Substitutions in a minibinder for a bacterial OsmC-like protein

The starting design is a helical minibinder of 82 residues, modelled against a mostly helical patch of a bacterial OsmC-like protein. All structures and binding outcomes here are computed, and none is measured.

Target sequence: MATHITKTIWRKDNIFDTDVDGHIITIDLGKEAGGEDAGPRPKKLLLVAAAGCSGLDVVSLLKKMRVELKGFDIQIEAQMSEEHPKQYTSMKVIYEFEGDNLPMEKLEKAVTLSYETYCGVMAMYKKAIPISWEIRIKS

Starting binder sequence: SSKEALKERIYDVTFDILVEGMNKFAKENPEASHQDFGEYFEVDELWRLLDTDPDEFMRRMEEAFGESGRLPRLRRLVRELQ

The predicted pose of the binder on its target:
Amino acid sequence: MATHITKTIWRKDNIFDTDVDGHIITIDLGKEAGGEDAGPRPKKLLLVAAAGCSGLDVVSLLKKMRVELKGFDIQIEAQMSEEHPKQYTSMKVIYEFEGDNLPMEKLEKAVTLSYETYCGVMAMYKKAIPISWEIRIKS
Amino acid sequence: SSKEALKERIYDVTFDILVEGMNKFAKENPEASHQDFGEYFEVDELWRLLDTDPDEFMRRMEEAFGESGRLPRLRRLVRELQ
């Protein structure tokens, strides 16, 4: 059994630092909320985690399927609740691929395998909210 | 029909066997991820072997994935390629 540990350290004011695998992530409030905008707001990091985790799966699986990419972007559109606690209520993940003669069926297979089998972040999130995705091929 | 179409079918069946192997690897090595499988099994060498030595390709697939239910189909396809 593996245990993951992070330690989040308050520096000053609204600023927190966390060492994640040797990389410092700084969190702050925006200036409109009295912060210094020294780092991102925390909630959108949930979207970063989903895009990053599934993106790593997709790249690895497509390589094994001999699919070459010239570009790959992931956009997530998440809806927010109107009442407190303000939380995400749904996510749509847009996988945008660029490359020559990309096989849609293999792109779909990679995204599906990530969602159903490999992505631990999506496995957690889908217990809480509806998640959908869309695949786009950039011309 | 063409040898290219036959090779695509071989690639697809081989990938499905690799997924089975990745899932078994993760189950037997709970501290590992599916990315660690690449260090355990050399996928790029397999693709080279299919082109240069299909018999060795099959030997390695059978050695690594012995009881996969997809091996009989893979074997037939590789034989047809030859």

On the binder's first helix, F15 sits among target L61, K64, M65, K109 and L113, while E8 and D16 form salt bridges with target K106 and K109, respectively. Along the same helix, Y11 rests on target R66, M22 lies against target K64, and N23 hydrogen-bonds to target Y118. Binder E31, in a loop, reaches target A2; H34, on the second helix, meets target D57 and Y118; and W47, on the third, leans on target R66. Each step modifies the baseline, the best design so far.

Step 1 combines N23Y and W47E, replacing the amide bonded to target Y118 and the indole against target R66. Predicted binding is reduced, and the variant cannot be placed reliably. Tyrosine may be too large for the asparagine's site, and glutamate offers arginine no flat surface.

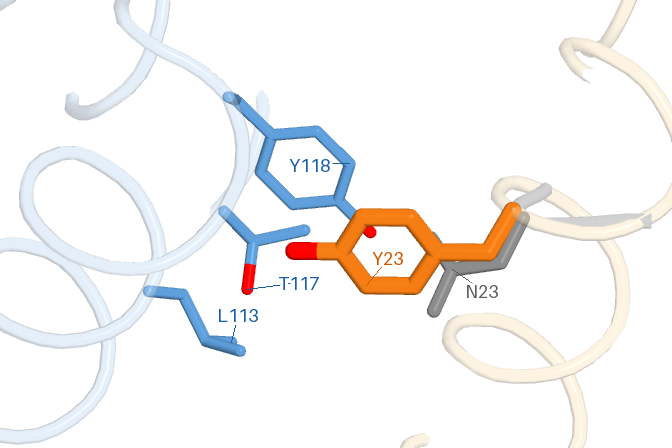
N23Y is overlaid on the baseline pose near target L113, T117 and Y118, with the old side chain gray, the new one orange and target residues blue. Here and below, any dashes link polar atoms that lie close in one sampled model; the text goes by what most predictions agree on, which may be fewer bonds.

Step 2 makes F15I in the pocket around target L61, D16K opposite target K109, and H34Y at the hydrogen bond to target D57. Predicted binding falls. The new contacts are uncertain, though lysine facing lysine could turn attraction into repulsion.

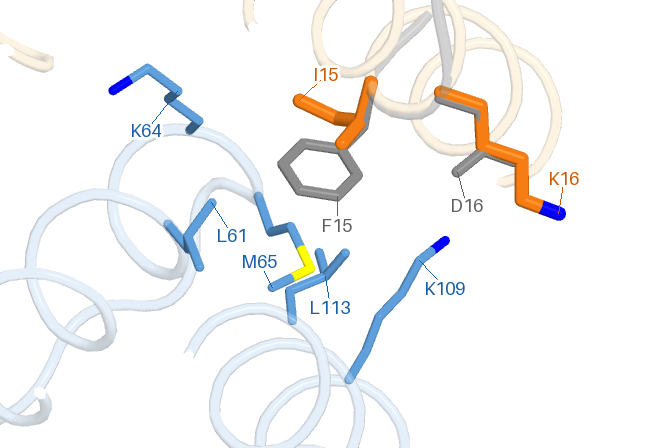
F15I and D16K are overlaid on the baseline pose beside target L61, K64, M65, K109 and L113.

In step 3, Y11F removes a hydroxyl beside target R66, F15L replaces the pocket's ring, and D16I removes the partner of target K109. The result is reduced predicted binding, with no dependable pose. Nonpolar side chains alone may not suffice where shape and charge also matter.

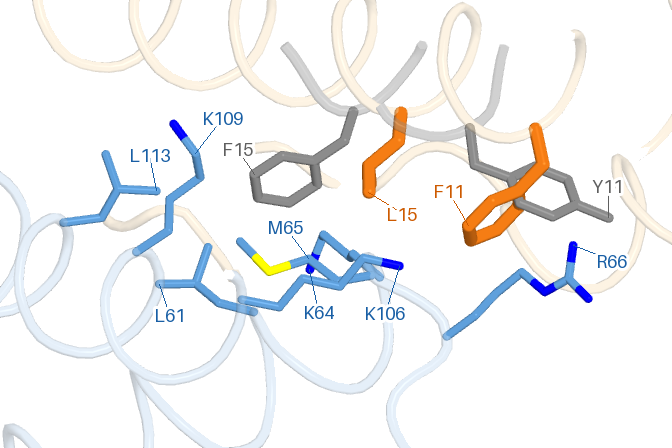
F15L and Y11F appear with target residues including L61, M65, R66 and L113.

Step 4 pairs F15G, in the pocket, with V19I, at a first-helix valine that grazes target L113 and Y118. Predicted binding is reduced and the placement is unclear. Glycine would be expected to leave the pocket empty and make the helix less stable.

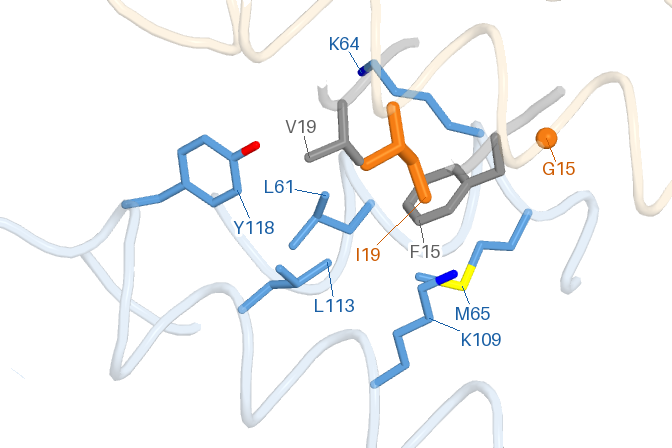
F15G and V19I are shown with target L61, K64, M65, K109, L113 and Y118.

Step 5 introduces D12Y, at a first-helix residue in light contact with target K106, and F15I in the pocket. This lowers predicted binding. No clear pose emerges, but a branched isoleucine plausibly covers less of the pocket than a phenyl ring does.

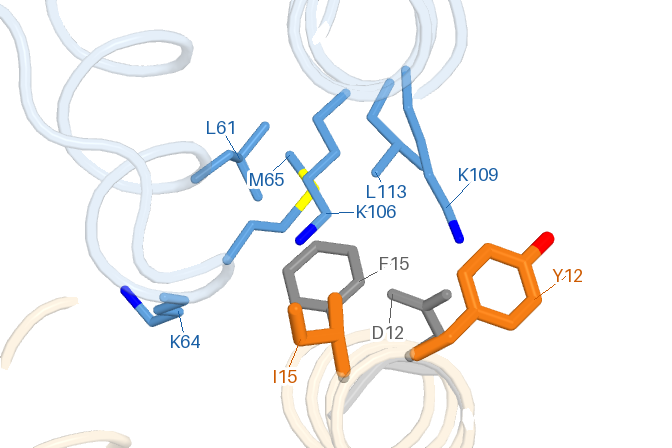
F15I and D12Y are laid onto the baseline pose near target L61, M65, K106 and L113.

Step 6 applies H34L and W47D to the histidine against target D57 and Y118 and the tryptophan against target R66. Predicted binding is reduced, and the geometry is unresolved. Leucine's side chain cannot hydrogen-bond and aspartate has little packing surface, so either could contribute.

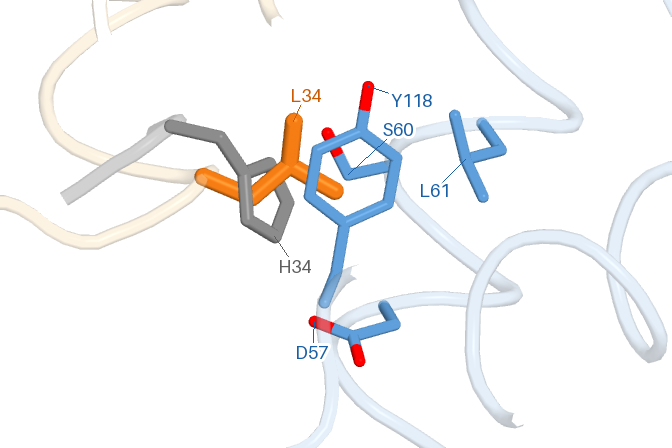
H34L is drawn with target D57, S60, L61 and Y118.

In step 7, Y11D and F15L replace the rings on target R66 and in the neighbouring pocket. Predicted binding declines, without a trustworthy pose. An acid might suit the arginine, but aspartate may be too short, or the loss of F15 may outweigh any benefit.

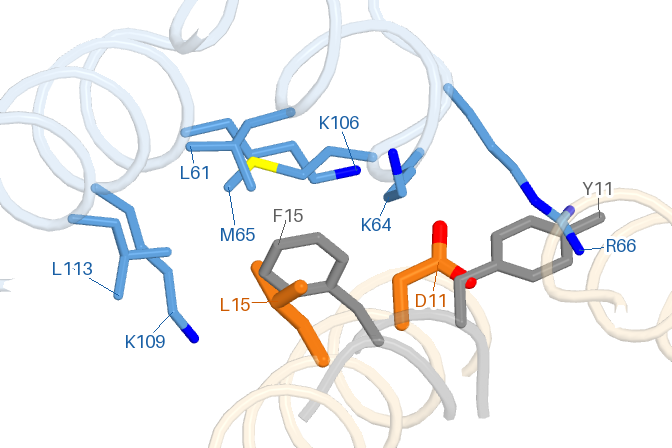
F15L and Y11D appear near target L61, M65, R66 and K106.

Step 8 makes E8D at the salt bridge to target K106, W47Y against target R66, and G66P in a binder loop with no lasting target contact. Predicted binding is essentially unchanged, so the starting design remains the baseline. Binder D8 loses the bridge, while Y47 lies against target K64 and R66 and hydrogen-bonds to the K64 backbone. The loss and gain may cancel, or both may be small.

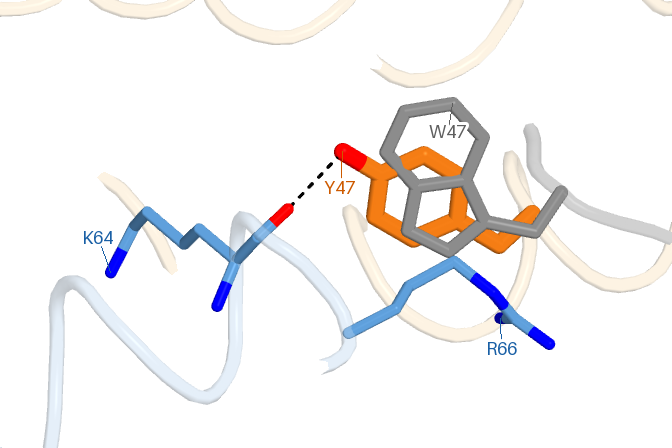
W47Y is shown beside target K64 and R66.

Step 9 combines E8V, removing the acid paired with target K106, and V19L, at the edge of target L113 and Y118. Predicted binding is reduced, and no contacts can be assigned. Since step 8 tolerates losing that bridge, crowding by leucine or valine's weaker helix preference seems a likelier cause.

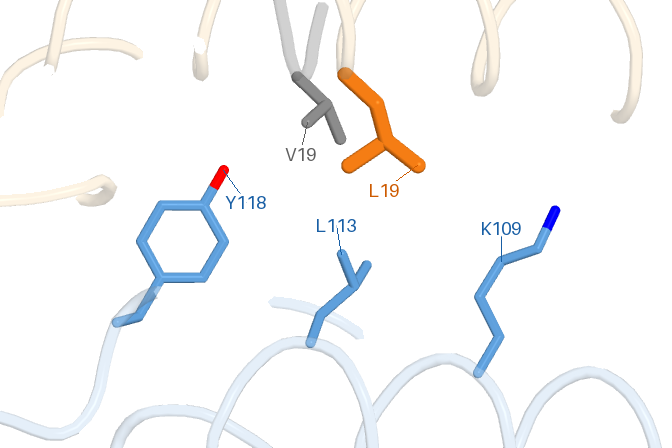
V19L is drawn with target K109, L113 and Y118.

In step 10, Y11W enlarges the ring on target R66 and F15M puts a flexible chain in the pocket. Predicted binding drops and the pose is uncertain. Methionine may match a flat ring's site poorly, although the added bulk of tryptophan could also interfere.

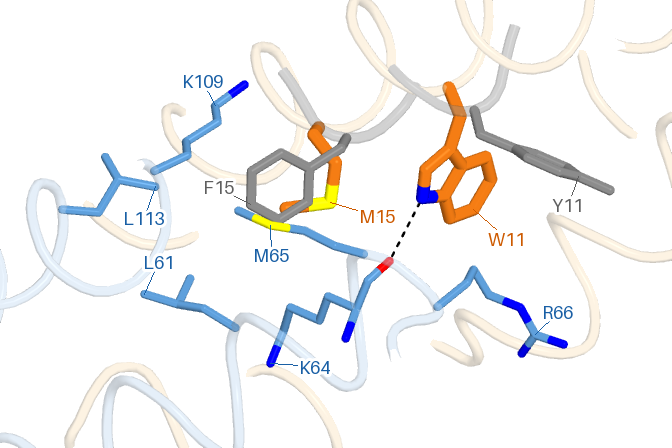
F15M and Y11W appear with target L61, K64, M65, R66, K109 and L113.

Step 11 makes G38D, at a second-helix glycine with no persistent target contact, and W47Y, against target R66. Predicted binding is improved, and both substitutions enter the baseline. Binder D38 forms a salt bridge with target K64, Y47 hydrogen-bonds to that lysine's backbone while staying on R66, and binder H34 gains packing against target S60. Because W47Y also occurs in the neutral step 8, the new charge pair is a plausible explanation, though no variant isolates it.

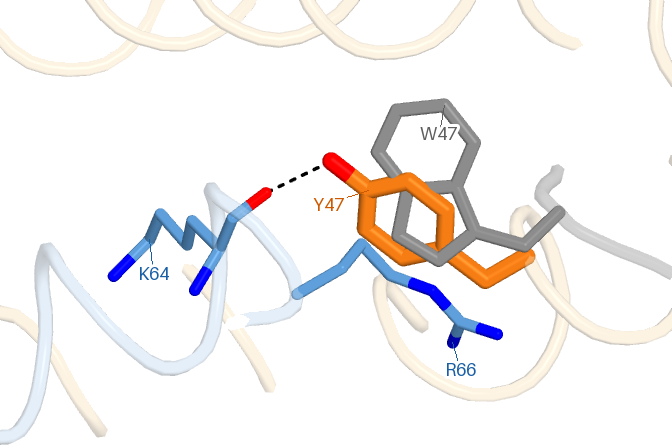
W47Y is shown with target K64 and R66.

Step 12 introduces E31Q in the loop touching target A2 and D38Y at the bridge to target K64. Predicted binding is greatly reduced, with no reliable placement. Both substitutions remove negative charge, and tyrosine presumably cannot replace the ion pair with the lysine.

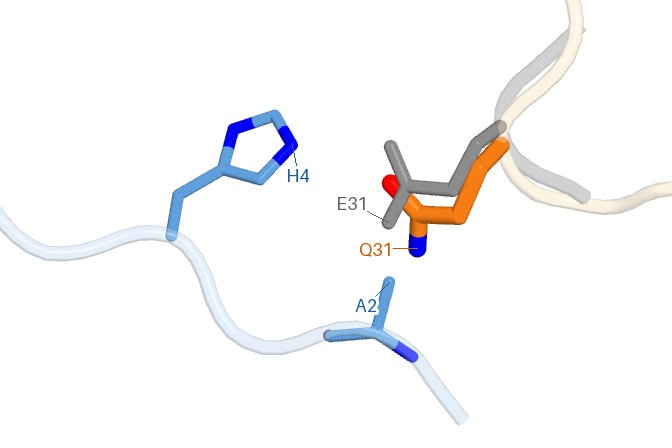
E31Q is overlaid on the baseline pose near target A2 and H4.

Step 13 combines F15M in the pocket, V19F at the fringe of target Y118, and D38L opposite target K64. A large reduction in predicted binding follows. The interface is unresolved, and altered pocket packing, crowding and the missing charge are all possible causes.

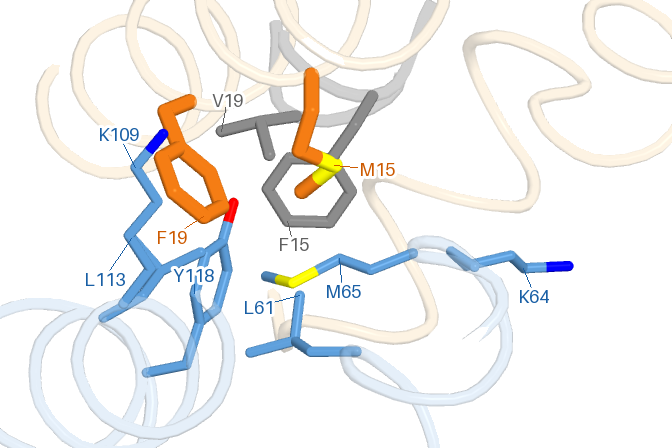
F15M and V19F are drawn with target L61, K64, M65, K109, L113 and Y118.

In step 14, F15D replaces the pocket's ring, and L18Y enlarges a first-helix residue that brushes target K64. Predicted binding falls sharply, and no pose is dependable. Despite the nearby lysines, burying a carboxylate among target L61, M65 and L113 is probably costly.

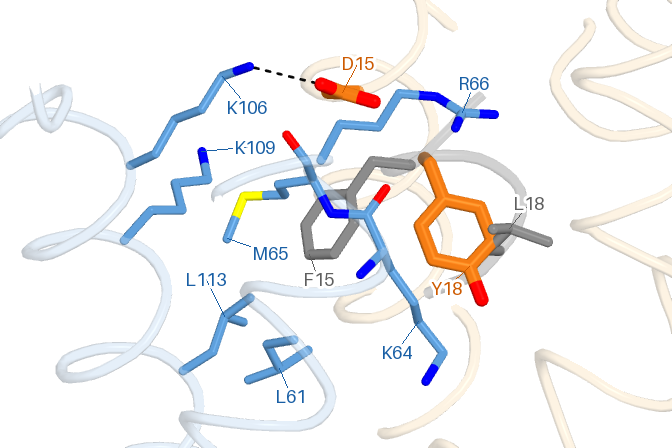
F15D and L18Y appear among target residues including L61, K64, M65 and L113.

Step 15 makes D16Y at the bridge to target K109 and H34T at a histidine that now touches target D57, S60 and Y118, hydrogen-bonding to S60. Predicted binding is strongly reduced. The new contacts are unknown, but threonine may be too short to span the histidine's site, and tyrosine lacks the aspartate's charge.

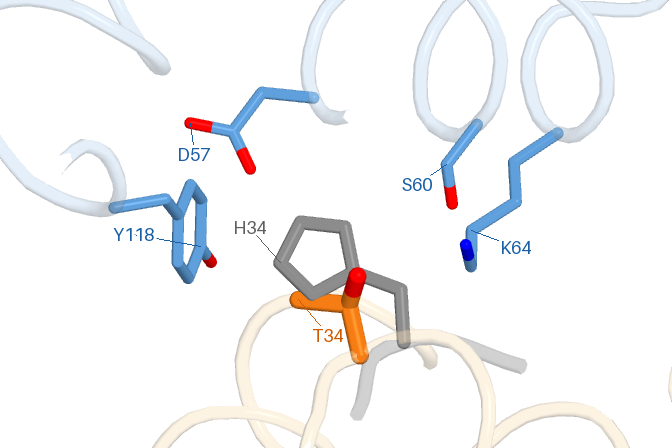
H34T is shown with target D57, S60, K64 and Y118.

Step 16 joins F15Y in the pocket with L18R and F37I, at binder residues that respectively skim and rest on target K64. Predicted binding is much reduced and the placement is unclear. The pocket may not accommodate a hydroxyl, arginine may repel the lysine, and isoleucine may cover it less well.

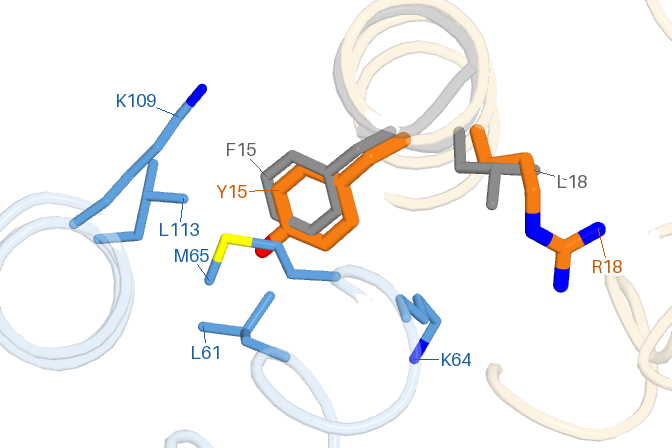
F15Y and L18R are laid onto the baseline pose beside target L61, K64, M65, K109 and L113.

Step 17 applies F15I in the pocket and V19I at the light contact with target Y118. Predicted binding is reduced, without a well-defined pose. Both positions remain hydrophobic, which suggests a mismatch of shape.

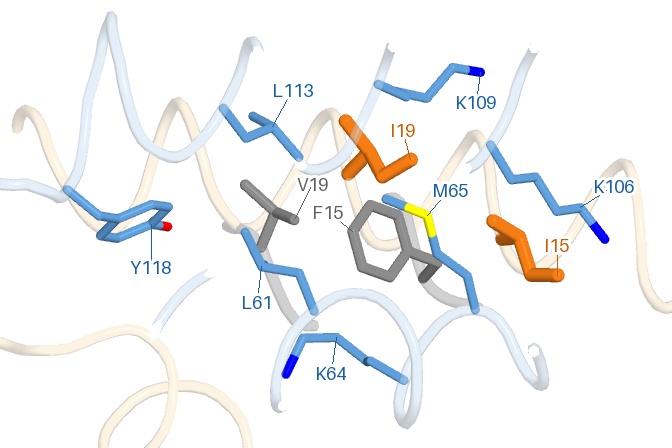
F15I and V19I are drawn near target L61, M65, L113 and Y118.

Step 18 makes E8D at the bridge to target K106, Y11E at the ring on target R66, and Y47W at the tyrosine touching target R66 and the K64 backbone. Predicted binding is greatly improved, and all three substitutions are kept. Binder D8 has no stable target contact, but E11 lies along target R66 and forms salt bridges with it and K106. Binder W47 rests on target R66, bonds to it through its own backbone, and hydrogen-bonds to the target K63 backbone.

Elsewhere, binder L18 settles against target K64, Q35 hydrogen-bonds to the target L56 backbone, and D38 hydrogen-bonds to target S60. The baseline's bridges from binder D12 and D16 to target K106 and K109 disappear, as does the packing of E31 on target A2. Glutamate's reach between two basic residues and a reseating of the binder may explain the gain, but the substitutions cannot be credited separately.

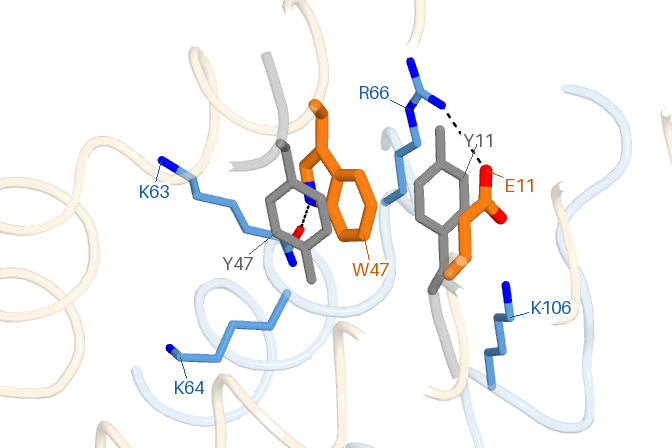
Y47W and Y11E are shown with target K63, K64, R66 and K106.

The best design overall is that of step 18, with a confidently modelled interface and predicted binding greatly improved over the start. It carries E8D, Y11E and G38D, with position 47 back to tryptophan.

Final binder sequence: SSKEALKDRIEDVTFDILVEGMNKFAKENPEASHQDFDEYFEVDELWRLLDTDPDEFMRRMEEAFGESGRLPRLRRLVRELQ

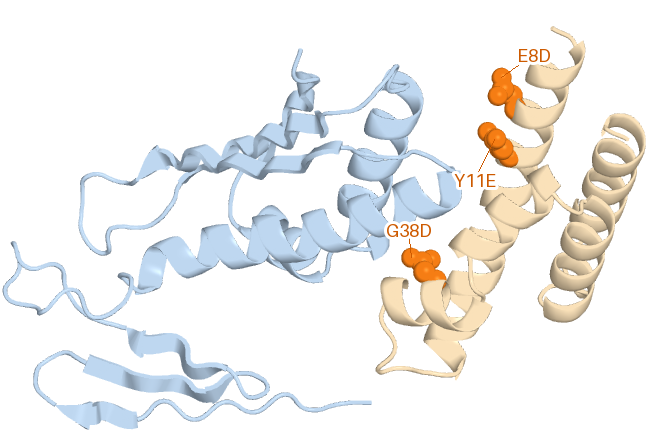
The final complex shows the target in pale blue and the binder in pale orange, with side chains that differ from the start as orange spheres.

The predictions favor a binder that fills this target's hydrophobic pocket and sets acids against the surrounding basic residues. Phenylalanine at binder position 15 appears to suit the pocket formed by target L61, K64, M65, K109 and L113. Every variant replacing it has reduced predicted binding, although each also carries other substitutions. The favored acids are binder E11, facing target R66 and K106, and D38, facing target K64, supported by binder D44 and D51 against target K63 and R66. The bridges from binder positions 8 and 16 are absent in the best design, although variants replacing D16 all rank lower.

Around this core, the models favor an aromatic residue at binder position 47 against target R66, histidine at 34 among target D57, S60 and Y118, and amides at 23 and 35 for hydrogen bonds to target Y118 and the L56 backbone. Nonpolar binder L18, M22 and F37 cover target K64, and V43 covers target K63. With the caveat that substitutions come in combination, the predictions argue against replacing binder F15 or H34, enlarging V19, removing the charge at 38, or placing an acid at 47.